Substitutions in a minibinder for the MEIS N-terminal domain

The binder covers a long, mostly helical surface on the MEIS N-terminal domain of Xenopus laevis homeobox protein meis3-B. Leucines, valines, methionines and aromatic rings make much of this surface hydrophobic, with polar and charged side chains scattered along it. The binder has 91 residues and lays two helices against the site.

Target sequence: GGDVCSSDSFNEDIAVFAKQVRTEKPLFSSNPELDNLMIQAIQVLRFHLLELEKVHDLCDNFCHRYITCLKGKMPIDLVIDDRD

Starting binder sequence: PSYSEAASAFYGIIKGLREAVEGWAKRIFGGMADRFEAPAKDGSDSEYEKELARKFIRLIDRLLSFFASDRKKDMEKLETVIALAEAVDNQ

In silico complex, binder last:
């Protein structure tokens, strides 16, 4: 099992709602402007997830490269962790 | 050159970017969540519409919590890198 709070989990949840709003029937029959608001919210959610993934990628890339650099500055007998 | 100073500077950049994106998300979704709460509070809406609104509000709340948890993971990784850089600086 994966982390239920992972970004993949949220993409699935958002896709379910996106399919629901793509039907021909309104979701909020008594307040149809909420249908439009939900569509906008889904777009904004996807945008923010994408932006945070980019920041995560920036962080991950830096950490990987910097750890590699730092290991080259250490005595060999101190380089025992292979997690990077 | 200090390796820990460079890593700390990058830490600050990432923290600032995350706080900016998360702050914008919190403000936008907070306003949207308020608009969805009206069906949950209005006695004239159907139970289906109330439950749909509640499910969507819960998704928004879970996403905001995920942003904070995701930030913590990245910041902890950078703290580890800073500690490693400090060790290199001190040898």
């Amino acid at each position: 099992g994966g982390d239920v709070c992972s970004s993949d989990s949220f993409n699935e949840d958002i896709a379910v709602f996106a399919k629901q709003v793509r039907t021909e029937k309104p979701l909020f029959s008594s307040n149809p402007e909420l249908d439009n608001l939900m569509i906008q919210a889904i777009q904004v959610l996807r945008f923010h997830l994408l932006e945070l993934e980019k920041v995560h990628d920036l962080c991950d890339n830096f950490c990987h490269r910097y750890i590699t650099c730092l290991k080259g500055k250490m005595p060999i007998d101190l380089v025992i962790d292979d997690r990077d | 050159p200090s390796y820990s100073e460079a890593a700390s500077a990058f830490y600050g950049i990432i923290k600032g970017l995350r706080e900016a994106v998360e702050g914008w998300a919190k403000r936008i979704f907070g306003g949207m969540a308020d608009r969805f709460e009206a069906p949950a509070k209005d006695g004239s809406d159907s139970e289906y519409e109330k439950e749909l609104a509640r499910k969507f509000i819960r998704l928004i709340d879970r996403l905001l919590s995920f942003f904070a948890s995701d930030r913590k993971k990245d910041m902890e990784k950078l703290e580890t890198v800073i500690a490693l850089a400090e060790a290199v600086d001190n040898q």

All structures and outcomes here are computed by a structural model and remain unverified by experiment. Each mutant carries substitutions in the binder and is compared with the baseline, the best design so far, which changes only when a mutant improves on it.

1. Would A7D/D45N/F66T/K73R make the binder better? Binder Ala7 sits against target Tyr66, Phe66 covers a target patch including Phe10 and Leu49, and Lys73 pairs with target Asp3. The binder's loop residue Asp45 has no steady partner. Prediction: Probably not; it looks far worse. The model cannot place this mutant reliably, so no contacts point to a culprit.

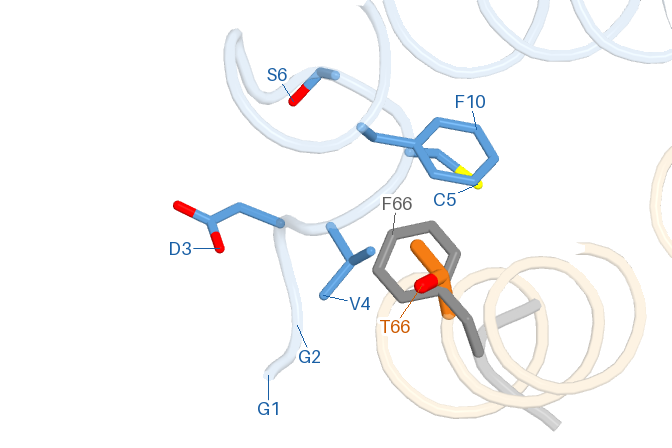
F66T near target Cys5, Ser6 and Phe10, with the old side chain gray, the new one orange and target residues blue. Only one of the repeated predictions is pictured each time, with dashes for its possible hydrogen bonds; the text counts only contacts that most of the models share.

2. Consider A7Q alone, at the helix 1 alanine touching target Tyr66. Does it raise, lower, or preserve binding? Prediction: Lowers it sharply. Again, no dependable complex emerges. The position probably has room only for a small side chain, which could also account for mutant 1.

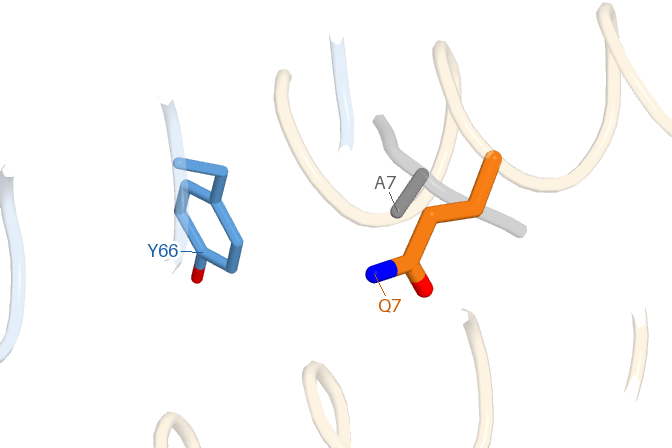
A7Q beside target Tyr66, with the baseline binder overlaid on the mutant's pose.

3. What is the expected outcome of V21L/F29L/M32Y? Along helix 1, Val21 touches target Leu52, Phe29 target Val44 and Leu45, and Met32 target Ala41. Prediction: Probably slightly diminished binding. Leu21 extends to target Glu51 and Val55, Leu29 keeps both partners, and Tyr32 hydrogen-bonds to target Gln40. Elsewhere, binder Leu17 loses target Val55 and binder Leu59 loses target Phe10, which may offset those gains.

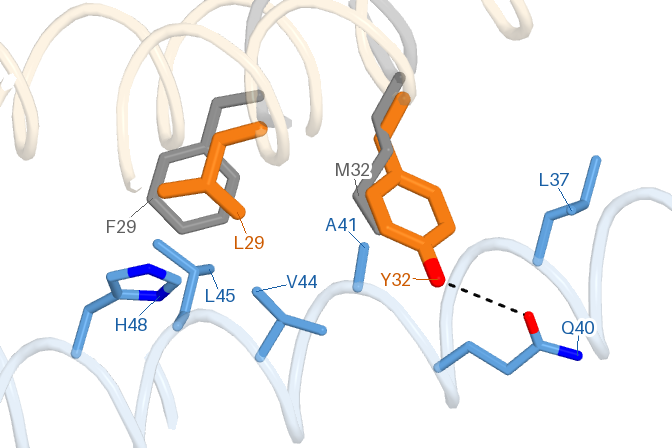
M32Y and F29L with target Gln40, Ala41, Val44 and Leu45.

4. What is the binding consequence of F29V/F66L/F67Y/K77R? Binder Phe29 meets target Val44 and Leu45, Phe66 the patch around target Phe10, and Phe67 target Leu52, while Lys77 pairs with target Asp60. Prediction: Reduced binding. Val29 has no lasting contact, and Leu66 loses target Phe10 and Leu49. Tyr67 adds hydrogen bonds to the target backbone and Arg77 a salt bridge to target Asp82, but these apparently cannot replace the hydrophobic packing.

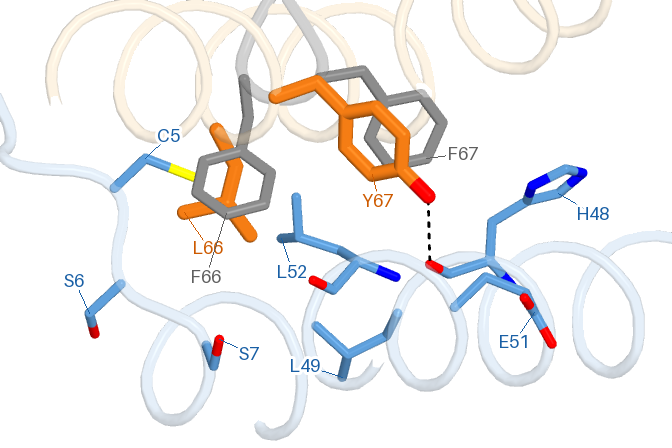
F66L and F67Y with target Cys5, Ser6, His48 and Leu52.

5. Would F10L/Q91K improve the binder? Its Phe10 rests on target Cys59 and Phe62, and its terminal Gln91 hydrogen-bonds to the backbone of target Lys73. Prediction: Probably not; it looks much worse. The mutant's placement is too uncertain to interpret. Losing aromatic bulk from helix 1 is a plausible cause, but the two substitutions cannot be separated.

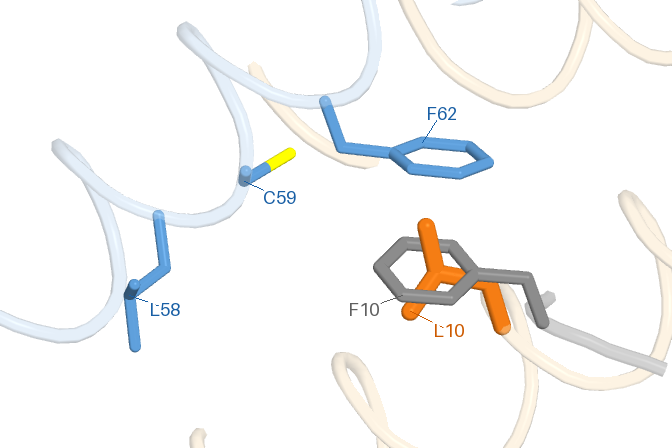
F10L with target Leu58, Cys59 and Phe62.

6. Consider V21L/F66M/F67I. Binder Val21 and Phe67 both touch target Leu52, while Phe66 covers the patch around target Phe10. Does binding rise, fall, or hold? Prediction: It rises, and this mutant becomes the baseline. Leu21 adds target His48 and Glu51, and its backbone hydrogen-bonds to that histidine. Met66 retains target Ser7 and Phe10, and Ile67 retains target Leu52. Aliphatic side chains may fit this middle stretch better, though no single substitution can take the credit.

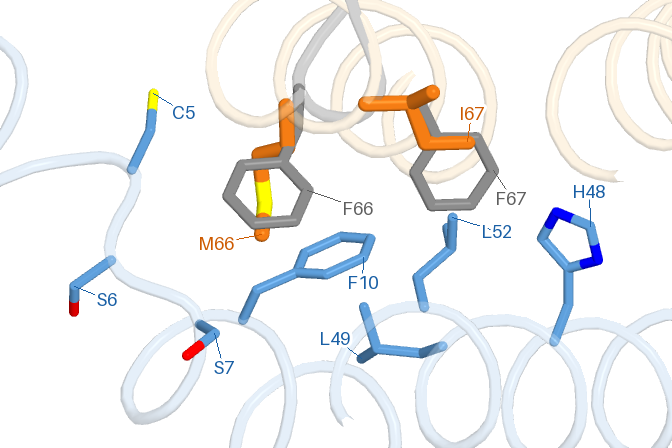
F66M and F67I with target Ser7, Phe10, Leu49 and Leu52.

7. What should we expect from Y3V/L21N/F56V/K77D? Binder Tyr3 touches target Leu70 and Lys73, and Leu21 target His48, Glu51 and Leu52. Phe56 meets target Phe17, Met38 and Ala41, while Lys77 pairs with target Asp60. Prediction: Probably unchanged binding. Val3 keeps its partners, but Asn21 only grazes the target, Val56 retains just target Phe17, and the salt bridge disappears. The contacts do not explain this tolerance.

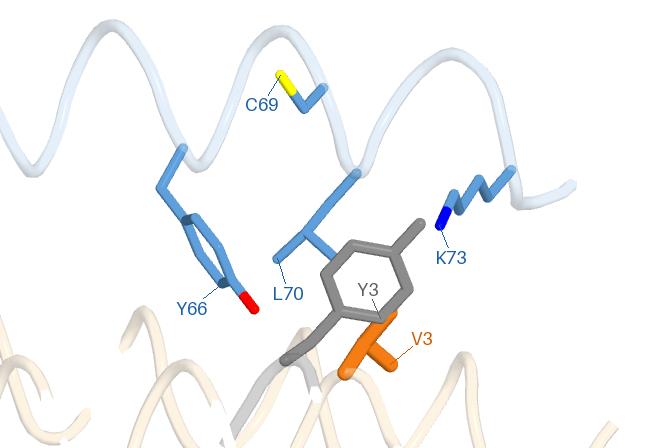
Y3V with target Tyr66, Leu70 and Lys73.

8. How does F29L/F36L/E49Q affect binding? Binder Phe29 lies on target Val44 and Leu45, and Phe36 on target Phe28, Leu34, Leu37 and Met38. Glu49 hydrogen-bonds to Ser29 in a target loop. Prediction: Essentially unaltered binding. Leu29 keeps both partners, Leu36 holds only target Met38, and Gln49 lies against target Phe28 and Leu34 without the hydrogen bonds. Both rings and the charge seem dispensable here.

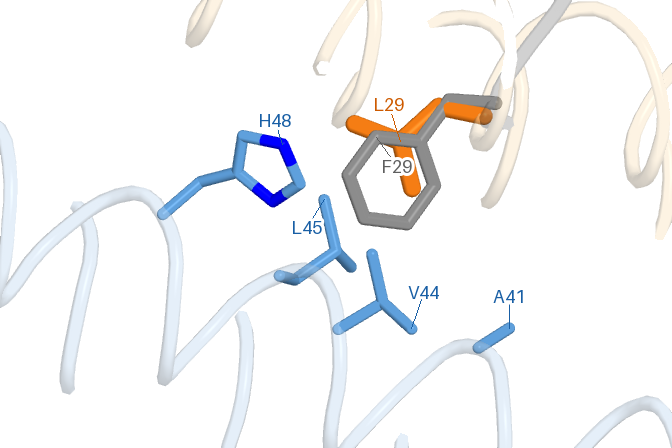
F29L with target Val44, Leu45 and His48.

9. Would R18Y, replacing a helix 1 arginine that leans on target Val55, make the binder better? Prediction: Probably not; it looks unchanged. Tyr18 reaches target Leu52 as well, but binder Trp24 loses target Val44 and His48 as nearby contacts shift. The gains and losses may cancel.

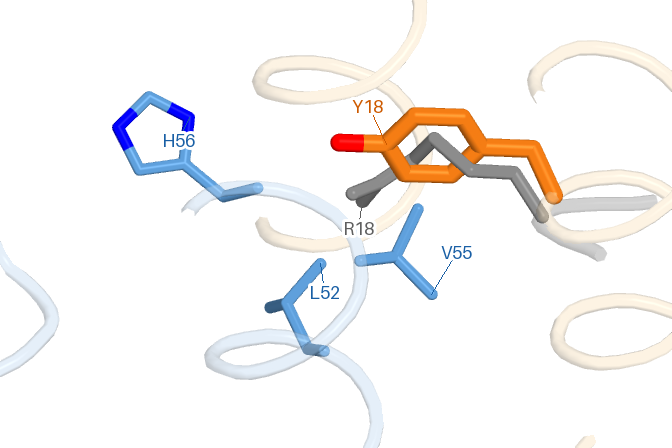
R18Y with target Leu52, Val55 and His56.

10. Consider M32Y alone, where the binder's methionine touches target Ala41. Does it raise, lower, or preserve binding? Prediction: Raises it, and Tyr32 joins the baseline. The tyrosine keeps target Ala41, adds target Leu37 and hydrogen-bonds to target Gln40. A ring tipped with a hydroxyl likely suits this hydrophobic patch with its polar neighbour. The accompanying substitutions in mutant 3, or its different baseline, may have masked the benefit.

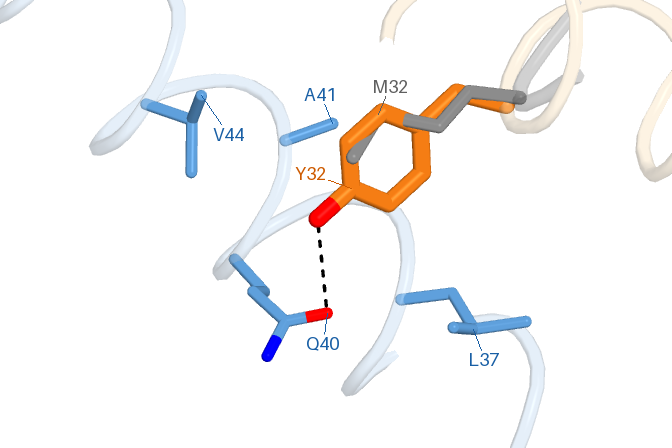
M32Y with target Leu37, Gln40 and Ala41.

11. What is the expected outcome of L17M/F36L/I67F/D70F? Binder Leu17 touches target Val55, Phe36 the cluster around target Leu34, and Ile67 target Leu52; Asp70 has no steady partner. Prediction: Probably greatly diminished binding. Met17 only skims the surface and Leu36 covers less of it, while Phe67 and Phe70 both settle on target Leu52. Since F36L is tolerated in mutant 8, crowding by the new rings or loosening at position 17 seems the likelier cause.

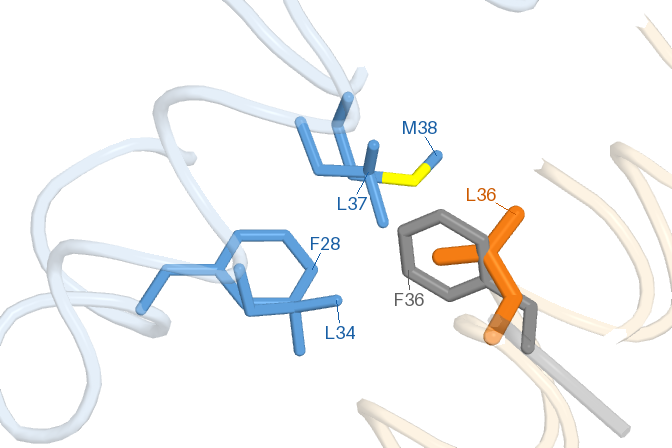
F36L with target Phe28, Leu34, Leu37 and Met38.

12. What does E49V/V88A do to binding? At opposite ends of helix 2, Glu49 hydrogen-bonds to the backbone of target Ser29, and Val88 meets target Leu70, Lys73 and Met74. Prediction: Greatly reduced binding. Val49 touches target Leu27 and Phe28 but loses the hydrogen bond, and Ala88 reaches only target Met74. A looser hold at either end, or both, could be responsible.

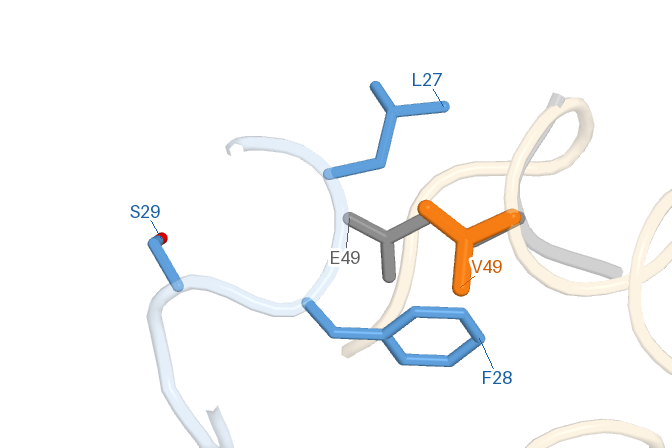
E49V with target Leu27, Phe28 and Ser29.

13. Would A6V/R18Y/D45V/D70A make the binder better? Its Ala6 just brushes target Tyr66, Arg18 leans on target Val55, and neither aspartate has a lasting contact. Prediction: Probably, yes, and all four substitutions enter the baseline. Val6 now rests on target Tyr66, and Tyr18 spans target Leu52 and Val55; Val45 and Ala70 make only glancing contact. R18Y alone looks neutral in mutant 9, so the gain may come from Val6 or from removing charge near hydrophobic surface.

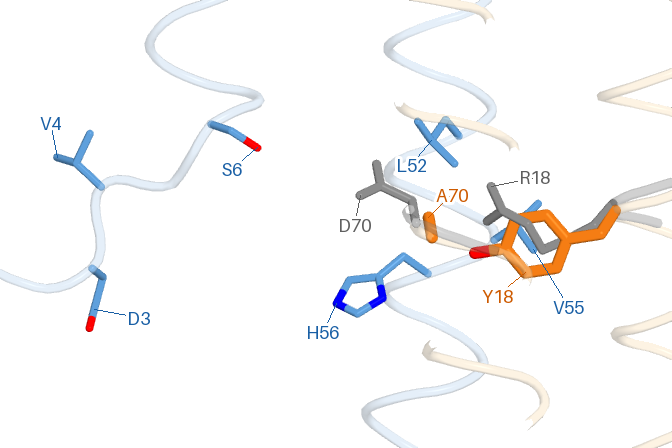
R18Y and D70A with target Leu52, Val55 and His56.

14. Consider W24D/F36L/F56A/R58K. Binder Trp24 covers target Phe47 and His48, Phe36 and Phe56 share the region around target Met38, and Arg58 has no steady partner. Does binding rise, fall, or hold? Prediction: It roughly holds. Asp24 scarcely reaches target His48, Leu36 keeps only target Leu37, Ala56 keeps only target Phe17, and Lys58 stays free. Why so much lost packing costs so little is unclear.

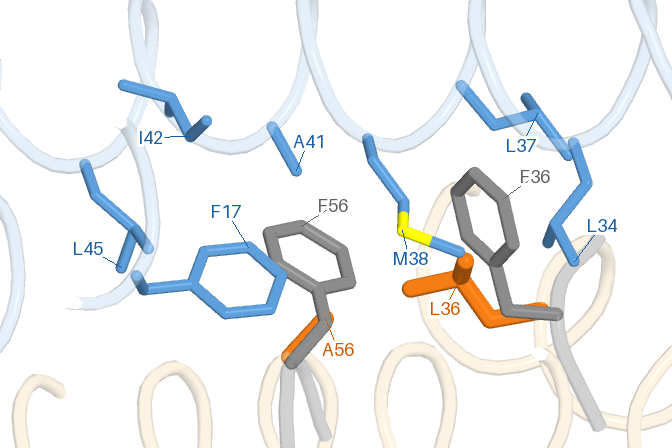
F36L and F56A with target Phe17, Leu37, Met38 and Ile42.

15. What should we expect from Y18S/E49T/L59S? Binder Tyr18 spans target Leu52 and Val55, Glu49 hydrogen-bonds to target Ser29, and Leu59 touches target Phe10 and Phe17. Prediction: Probably much weaker binding. Ser18 nearly loses contact, Thr49 keeps target Phe28 without the hydrogen bonds, and Ser59 loses target Phe10. Small, polar serines likely cover these hydrophobic patches poorly, though Thr49 may share the blame.

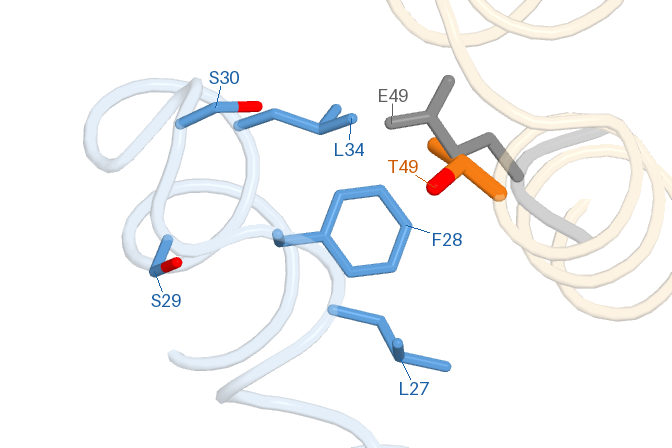
E49T with target Phe28, Ser29 and Ser30.

16. What is the binding consequence of F10M/I14F? These neighbours on helix 1 both touch target Leu58 and Cys59, and binder Phe10 also meets target Phe62. Prediction: Largely unaltered binding. Met10 holds only target Phe62, while Phe14 covers the other two residues. The new ring may compensate for the one removed a turn away, a replacement that mutant 5 lacks.

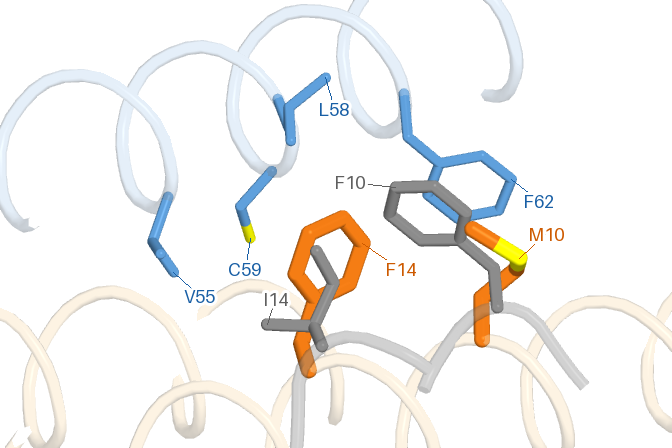
I14F and F10M with target Leu58, Cys59 and Phe62.

17. Would W24H, replacing the tryptophan lying on target Phe47 and His48, improve the binder? Prediction: Probably not; it looks about the same. His24 hydrogen-bonds to target His48 and gives up the larger ring's packing, apparently an even trade at a tolerant position.

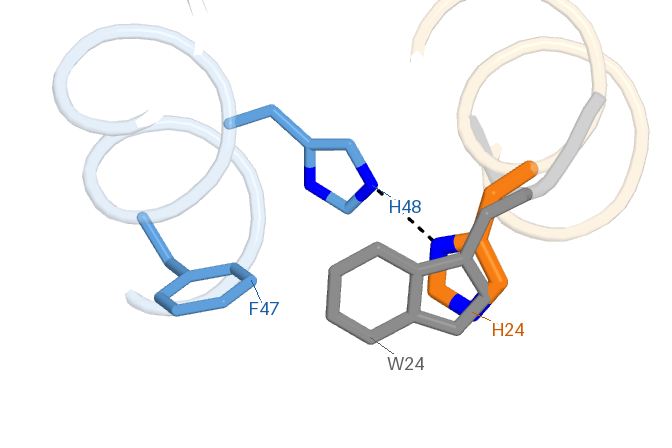
W24H with target Phe47 and His48.

18. Consider L52T/L59V/V81Q along helix 2. Binder Leu52 nestles among target Phe17, Leu27, Phe28 and Met38; Leu59 meets target Phe10 and Phe17; and Val81 meets target Cys63, Tyr66 and Ile67. Is binding raised, lowered, or preserved? Prediction: Lowered. The binder sits differently, with Thr52 hydrogen-bonding to target Gln20, Gln81 to target Asp60, and Val59 leaving target Phe10. The original hydrophobic side chains probably help keep the helix in place.

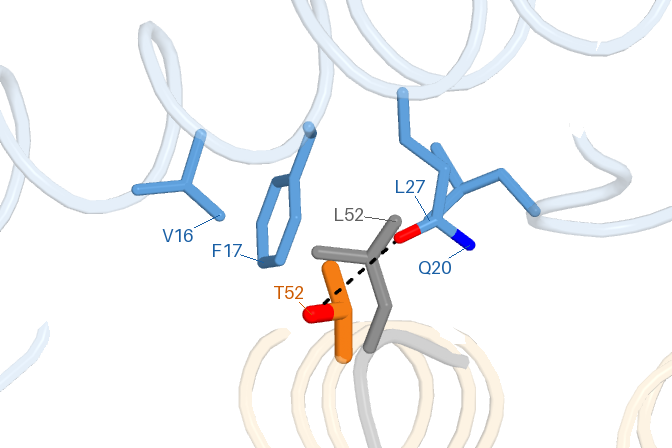
L52T with target Phe17, Gln20 and Leu27, the baseline binder overlaid on the mutant's pose.

19. What is the expected outcome of W24H/F29L? Binder Trp24 covers target Phe47 and His48, and Phe29 touches target Val44, Leu45 and His48. Prediction: Probably slightly improved binding, and both substitutions are kept. His24 hydrogen-bonds to target His48, and Leu29 preserves the phenylalanine's contacts. Comparison with mutant 17 points to F29L, perhaps as an easier fit beside His24, since mutants 3 and 8 show no gain with Trp24 present.

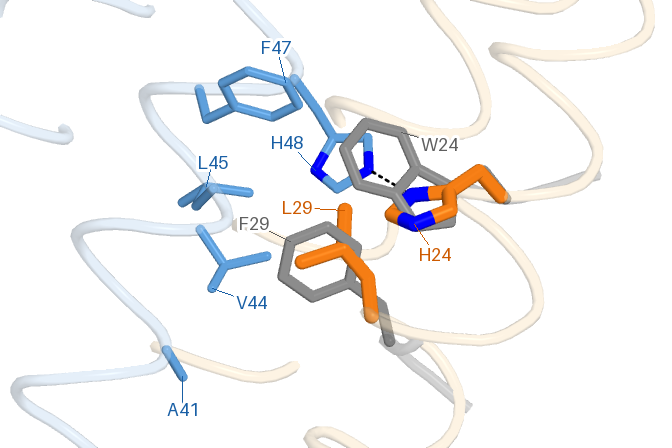
F29L and W24H with target Val44, Leu45, Phe47 and His48.

Mutant 19 is the best design overall and is predicted to be far better than the start. It carries A6V/R18Y/V21L/W24H/F29L/M32Y/D45V/F66M/F67I/D70A, and its interface is modelled with confidence.

Final binder sequence: PSYSEVASAFYGIIKGLYEALEGHAKRILGGYADRFEAPAKDGSVSEYEKELARKFIRLIDRLLSMIASARKKDMEKLETVIALAEAVDNQ

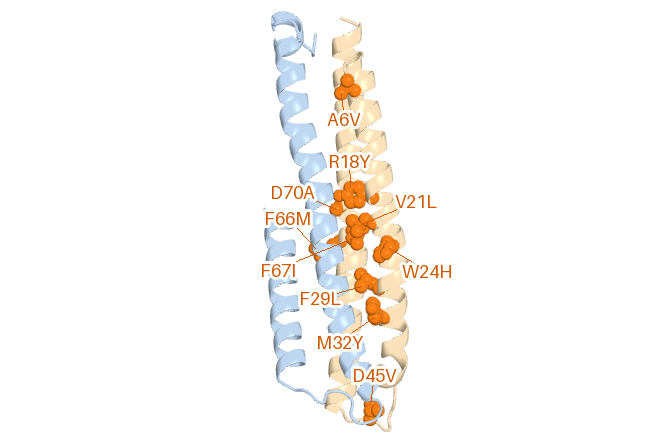
The final complex, with the target pale blue, the binder pale orange and side chains that differ from the start as orange spheres.

For this target, the predictions favor a long hydrophobic face across both binder helices. On helix 1, they favor small Ala7 with Val6 against target Tyr66, a ring at position 10 or 14 near target Cys59, and Leu17, Tyr18, Leu21 and Leu29 along the target surface from Val55 back to Val44. Tyr32 has the clearest individual support, combining packing with a hydrogen bond to target Gln40.

On helix 2, they favor aliphatic side chains at binder positions 52, 59, 66, 67, 81 and 88, a small residue at 70, and glutamate or glutamine at 49 beside the target loop. Binder positions 24, 36, 56 and 77 look forgiving despite their contacts.

The predictions argue against a larger polar residue at binder position 7. More tentatively, because those substitutions come in groups, they disfavor paired rings at 67 and 70, and shrinking or adding polarity at 52, 59, 81 and 88. New hydrogen bonds appear most useful when the surrounding hydrophobic packing stays intact.